Client: Which surface of the target, a DUF3237 family protein, does this nanobody cover?
Target: MKYPCLVPKQLCKADIHVCIEQEGLTEDGGPIPAFEADLKCNYQDTAKTVLTAEGKQVQLSGVAMMPGDICPELPVISGGTVTIFGVERTIYQGNKARNPDGTVNYTELRLI
Starting nanobody: EVQLVESGGGLVQAGGSLRLSCVASGIDFDDSKMAWYRQPPGNERDWVATIFDDYTDYADSVKGRFTVSRDNAKNTLYLQMNSLEPEDTATYYCWDYQNAIWGQGTLVTVSS

The two are predicted to dock like this:
Amino acid sequence: MKYPCLVPKQLCKADIHVCIEQEGLTEDGGPIPAFEADLKCNYQDTAKTVLTAEGKQVQLSGVAMMPGDICPELPVISGGTVTIFGVERTIYQGNKARNPDGTVNYTELRLI
Amino acid sequence: EVQLVESGGGLVQAGGSLRLSCVASGIDFDDSKMAWYRQPPGNERDWVATIFDDYTDYADSVKGRFTVSRDNAKNTLYLQMNSLEPEDTATYYCWDYQNAIWGQGTLVTVSS
Repeated sequence: MKYPCLVPKQLCKADIHVCIEQEGLTEDGGPIPAFEADLKCNYQDTAKTVLTAEGKQVQLSGVAMMPGDICPELPVISGGTVTIFGVERTIYQGNKARNPDGTVNYTELRLI
Repeated sequence: EVQLVESGGGLVQAGGSLRLSCVASGIDFDDSKMAWYRQPPGNERDWVATIFDDYTDYADSVKGRFTVSRDNAKNTLYLQMNSLEPEDTATYYCWDYQNAIWGQGTLVTVSS
């Protein structure tokens, strides 16, 4: 069965530095790094307002999409940061969009 | 709770037309990436069409006859099927890539 490529590499023109963190904290109370890479992404600006789990209103700055699974050893993207266009943003939500056979079609990072 | 509900299937003569609907709830439909799949009797599910923002793509077997579209105000994905052939007989399902869920399907039967 052939699946369409929803985020072709030819449309991924933006440089992004991704630092994904595991759940939990180090002994010093800092985040646990799990994956770090320089990638190309398709980036879309947004002005959408969302709610955190704590009920705070925050505004998304954008959405970064990359073909395939950028971090196959991490089943869930729990959080972290990116640097894009010279600005550091927080990962509000990471998602692995899947084909029906369970393989990852693309990885999406929603940023604040 | 995320739900997808297909409708619009039925019995139609070869050469006829049908329009299928897939109503989504519990998702941000404006950001959704969705597809139509179909399962002919006794066969596996095959990709039919995908919509991603303003981009659409189709399986070769349906190009020129089927059109995928969406109405964000109604949270509804559509499949317009024209010039139907008996080999289009199948249960048609919608798929949401981000939530990795199927609808329950709607049966299309094309008689010769």

Consultant: It covers the N-terminal loop around Pro4 and Leu6, the stretch from Asn95 to Pro100, and strand residues including Lys48's neighbor on the surface, Arg110. Numbering is sequential along each chain, without an antibody scheme. Every structure here, and every gain, loss or tie, is a computational estimate rather than a measurement.

Client: What does the replacement K33G do in CDR1?

Consultant: The binder's Lys33 rests against target Leu6 and Tyr106. Removing its side chain is computed to be favorable, so Gly33 enters the parent sequence, the best design so far. Glycine hardly reaches either residue, while binder Gln98 gains a hydrogen bond to target Asn95. A long, charged side chain may fit poorly against this largely nonpolar patch.

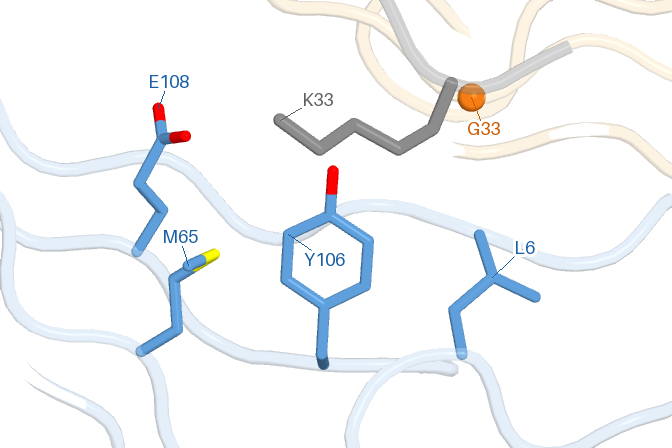
K33G beside Leu6 and Tyr106, with the old side chain gray, the new residue orange and the target's residues blue. Dashes in these pictures mark polar contacts in a single prediction; the text goes by what most predictions agree on, which may be fewer bonds.

Client: And A100E, in CDR3?

Consultant: Binder Ala100 lies against target Arg98. The modelled interface deteriorates sharply, and alanine stays. Glutamate forms a salt bridge with Arg98, but binder Trp95 stops packing on that arginine and Gln98 loses its bond to target Asn95. The new charge pair apparently comes at the expense of its neighbors.

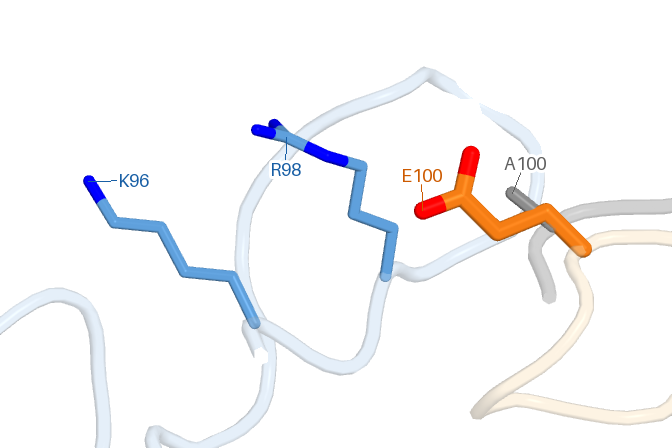
A100E with target Lys96 and Arg98.

Client: What about Y55R in CDR2?

Consultant: Tyr55 only grazes target Pro4, Cys5 and Leu6. The modelled interface improves, and Arg55 is carried forward. It hydrogen-bonds to the Leu6 backbone and packs on target Leu11, probably because its long, flexible chain reaches partners that the ring misses here.

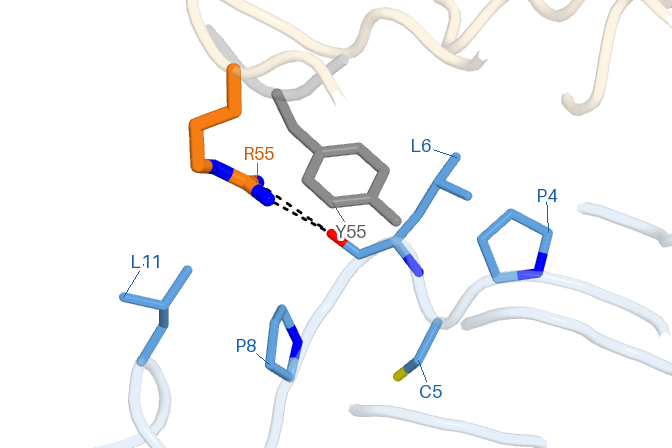
Y55R near target Pro4, Leu6 and Leu11.

Client: How does Q98Y fare in CDR3?

Consultant: Binder Gln98 hydrogen-bonds to target Asn95, Tyr106 and Glu108. The replacement is computed to be neutral and is not kept. Tyrosine packs against and bonds with Asn95, Glu108 and Arg110, seemingly trading one workable network for another.

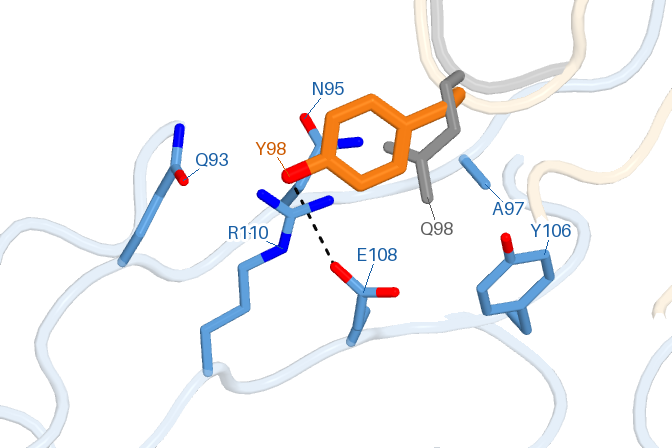
Q98Y among target Asn95, Tyr106, Glu108 and Arg110.

Client: The next step is D28T, in CDR1.

Consultant: Asp28 has a salt bridge to target Lys48. The modelled interface holds level, and the parent sequence stands. Threonine scarcely meets the lysine, which suggests that this bridge adds little.

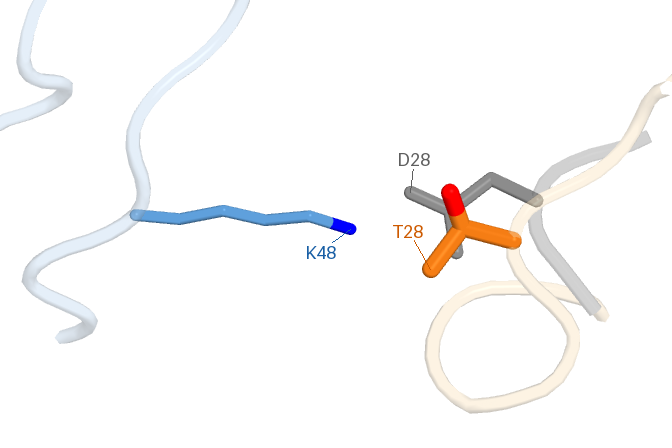
D28T beside target Lys48.

Client: What if D28T comes with R55Y?

Consultant: Asp28 pairs with target Lys48, while Arg55 contacts the Leu6 backbone and Leu11. The combination is computed to be unfavorable and is dropped. Thr28 has no lasting contact, and Tyr55 packs only on Leu6. Since D28T alone is neutral, losing the arginine is the likelier cause.

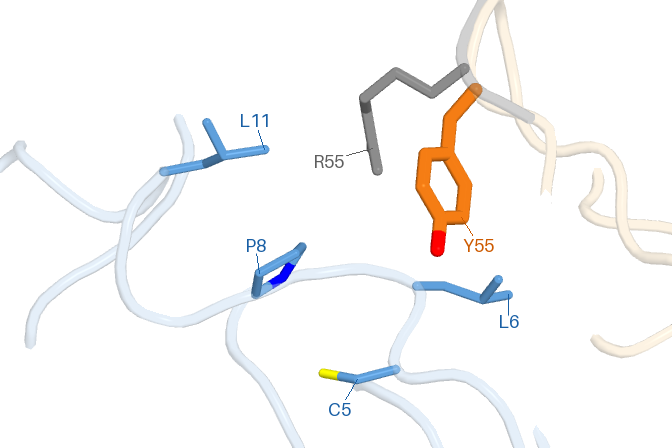
R55Y, one of the paired replacements, near target Leu6 and Leu11.

Client: And T50V in CDR2?

Consultant: Thr50 sits on target Pro4 and Leu6. The modelled interface is essentially unchanged, so threonine remains. The similarly shaped valine covers the same pair, implying that shape matters more here than the hydroxyl.

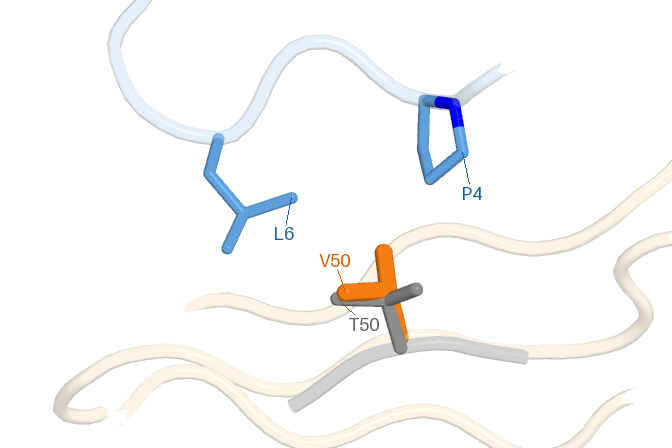
T50V against target Pro4 and Leu6.

Client: Now take D31L in CDR1 together with F52L in CDR2.

Consultant: Asp31 forms salt bridges with target Lys48 and Arg110, and Phe52 packs on target Leu6, Met65 and Tyr106. Together the replacements are computed to be favorable, and both join the parent sequence. Leu31 lies against Lys48 and Arg110, presumably along their hydrocarbon stems, while Leu52 retains Leu6 and Tyr106. Binder Asp28 now bridges to Arg110, and the Gly33 backbone bonds to Tyr106. The loops may settle more snugly, but neither leucine can be credited separately.

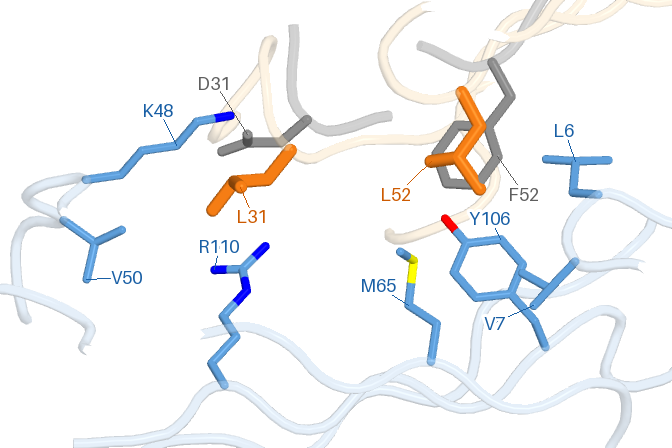
D31L and F52L with target Leu6, Lys48, Met65, Tyr106 and Arg110.

Client: What does R55Y do alone on this new parent sequence?

Consultant: Arg55 still bonds to the target's Leu6 backbone and touches Leu11. This time the modelled interface neither improves nor deteriorates, and arginine is retained. Tyrosine now spreads over Leu6, Pro8 and Leu11, which may make up for the lost bond. Arginine's advantage seems to depend on the surrounding residues.

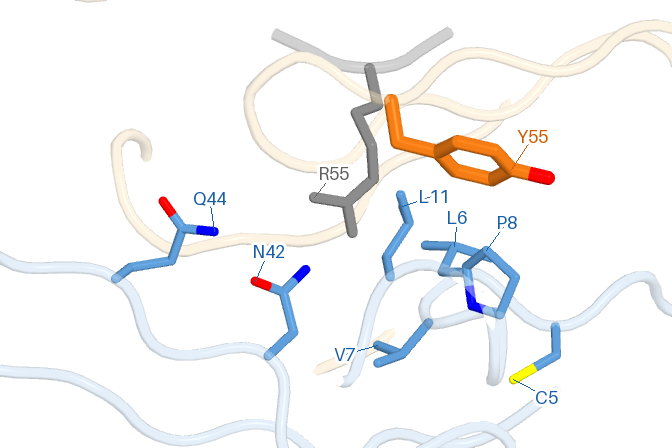
R55Y with target Leu6, Pro8 and Leu11.

Client: How about Q98N?

Consultant: Binder Gln98 now hydrogen-bonds to target Glu108 and Arg110. Shortening it is computed to make little difference, and glutamine stays. Asparagine merely rests on target Asn95, so those bonds appear dispensable.

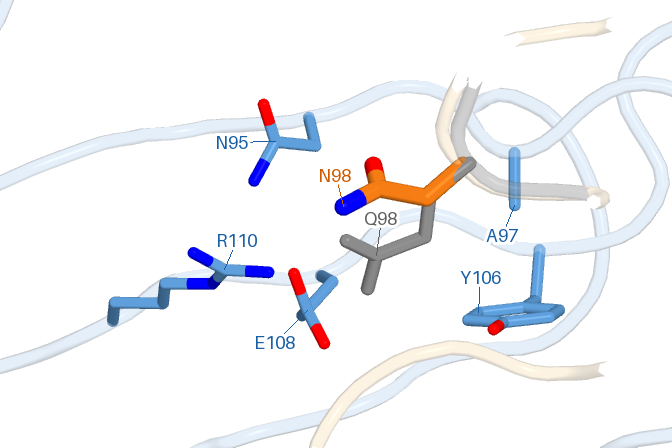
Q98N near target Asn95, Glu108 and Arg110.

Client: And S32A in CDR1?

Consultant: Ser32 just brushes target Tyr106. The step is computed to be neutral and is not adopted. Alanine makes no persistent contact, so there is probably little at stake.

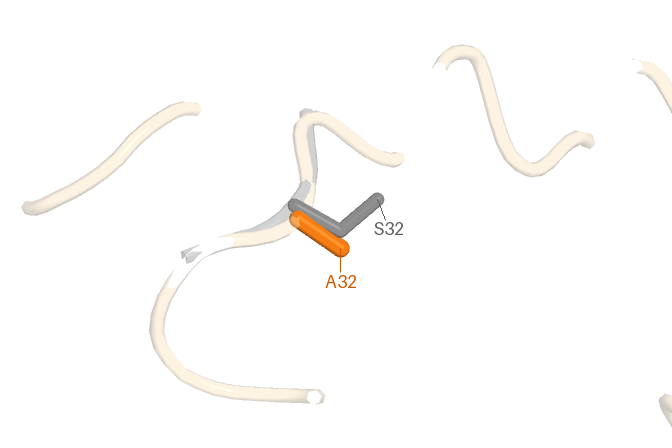
S32A, with no target residue near enough to be drawn.

Client: What happens with D53N in CDR2?

Consultant: Asp53 hydrogen-bonds to target Gln44. The modelled interface stays much the same, as the parent sequence is left alone. Asparagine keeps the bond, which apparently needs no charge.

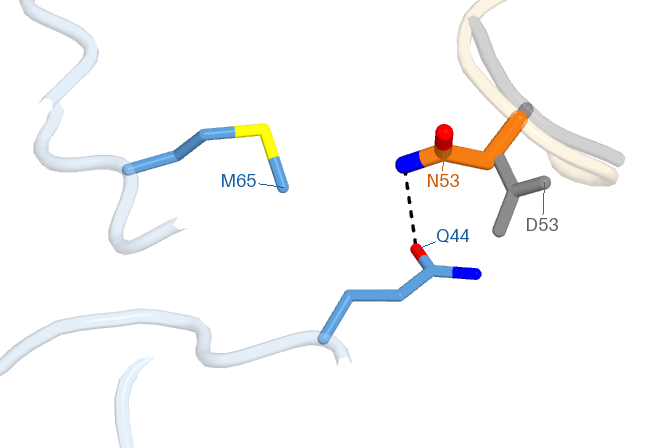
D53N with target Gln44 and Met65.

Client: What about D28I?

Consultant: Asp28 packs on target Val50 and Arg110 and forms a salt bridge with the latter. The computed result is a tie, so aspartate remains. Isoleucine keeps only Val50, again suggesting that the charge here is optional.

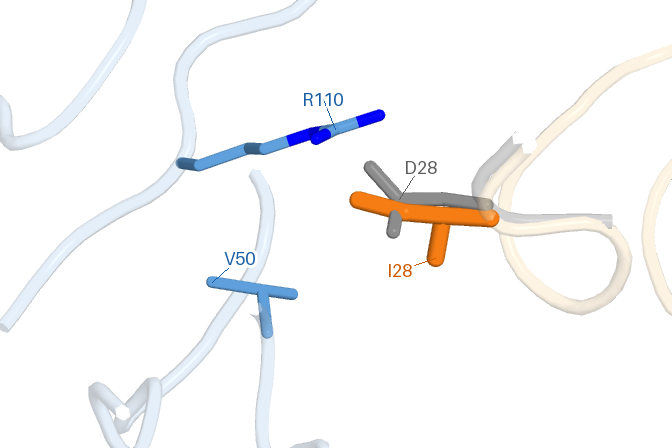
D28I near target Val50 and Arg110.

Client: Suppose L31Y is combined with Y97W in CDR3.

Consultant: Leu31 leans on target Lys48 and Arg110. Binder Tyr97 packs on target Leu6, Ala97, Arg98, Asn99 and Asn105, and pairs backbone to backbone with Arg98. This step is computed to be strongly unfavorable and is discarded. Both larger residues add target contacts: Tyr31 reaches Thr46, Leu60 and Val63, while Trp97 touches Pro4 and bonds to Asn99. However, binder Trp95 loses its packing and hydrogen bond with Arg98, and Gln98 its bond to target Glu108. Extra bulk may displace CDR3, though either replacement could be responsible.

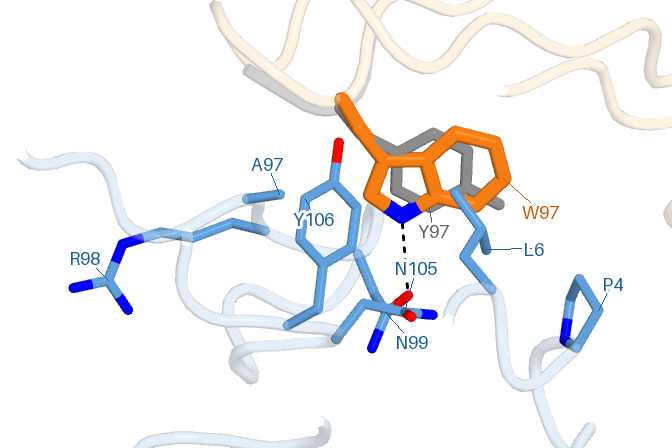
Y97W, one of the paired replacements, among target Pro4, Leu6, Arg98 and Asn99.

Client: And L31M on its own?

Consultant: From the same leucine contacts, target Lys48 and Arg110, the modelled interface shows no real change, and leucine is kept. Methionine only skims Lys48, so close packing here seems not to be essential.

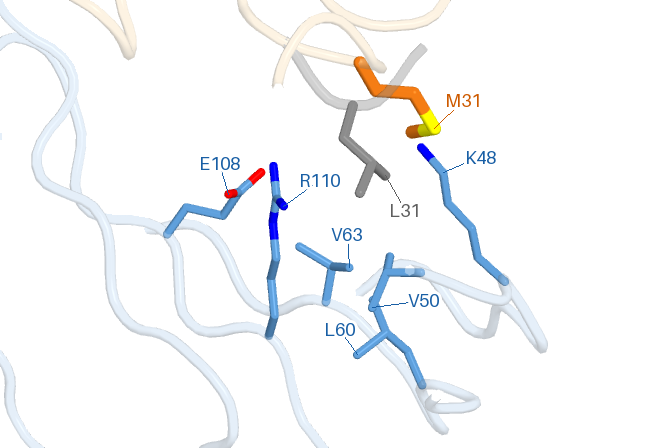
L31M near target Lys48 and Arg110.

Client: What of D30R in CDR1 with A100D?

Consultant: Asp30 packs on target Lys48 and forms a salt bridge with it, while binder Ala100 lightly touches target Arg98. The modelled interface deteriorates severely, and neither replacement is kept. The variant has no reliable predicted placement, so new contacts cannot be read. Arg30 might repel Lys48, and Asp100 might echo the trouble with glutamate, but their effects cannot be separated.

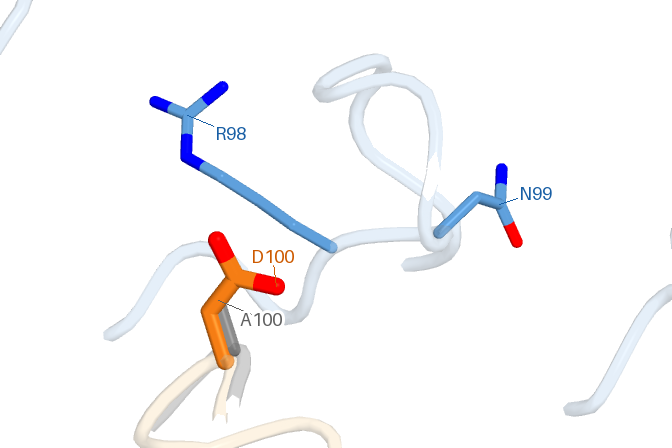
A100D near target Arg98 and Asn99, with the variant overlaid on the earlier design's pose.

Client: And S32A together with R55Y?

Consultant: Ser32 grazes target Tyr106, and Arg55 holds the Leu6 backbone and Leu11. The pair is computed to be neutral, leaving the parent sequence in place. Ala32 has no stable partner and Tyr55 covers Leu6, Pro8 and Leu11, just as each does alone.

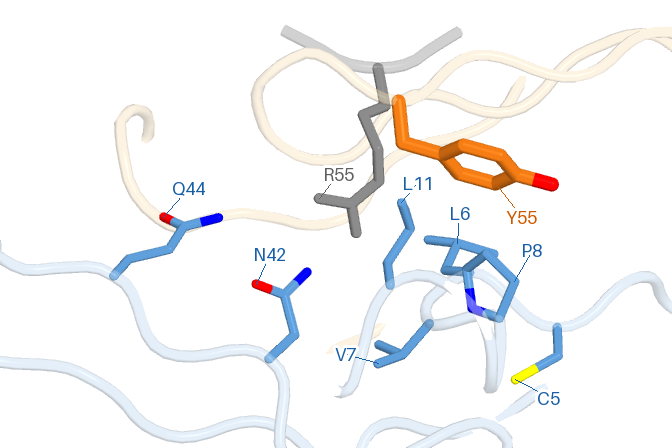
R55Y, from the pair with S32A, beside target Leu6, Pro8 and Leu11.

Client: Which design comes out best overall?

Consultant: The one carrying D31L, K33G, F52L and Y55R. Its modelled interface improves greatly over the start and is predicted with confidence.
Final nanobody: EVQLVESGGGLVQAGGSLRLSCVASGIDFDLSGMAWYRQPPGNERDWVATILDDRTDYADSVKGRFTVSRDNAKNTLYLQMNSLEPEDTATYYCWDYQNAIWGQGTLVTVSS

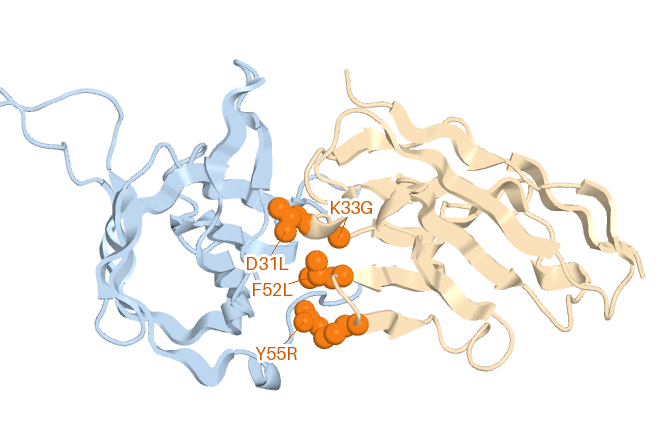
The whole final complex, with the target pale blue, the binder pale orange and side chains that differ from the start as orange spheres.

Client: So what does this target want from a binder?

Consultant: The predictions favor an aromatic core: binder Trp95 and Tyr97 along the target's Arg98 stretch, Tyr37 and Trp102 on Pro100, and Trp47 on Pro4. Around target Leu6 and Tyr106 they favor glycine at binder position 33, threonine or valine at 50, and leucine at 52, introduced together with leucine at 31, where methionine also serves. Arginine at 55 suits the Leu6 backbone and Leu11, although tyrosine matches it once those leucines are present. Binder positions 28, 32, 53 and 98 tolerate the alternatives tried.

The predictions argue for keeping Ala100 and Asp30, and against glutamate at 100, D30R with A100D, or enlarging 31 and 97 together. Extra contacts are not expected to help if they loosen Trp95's hold on target Arg98.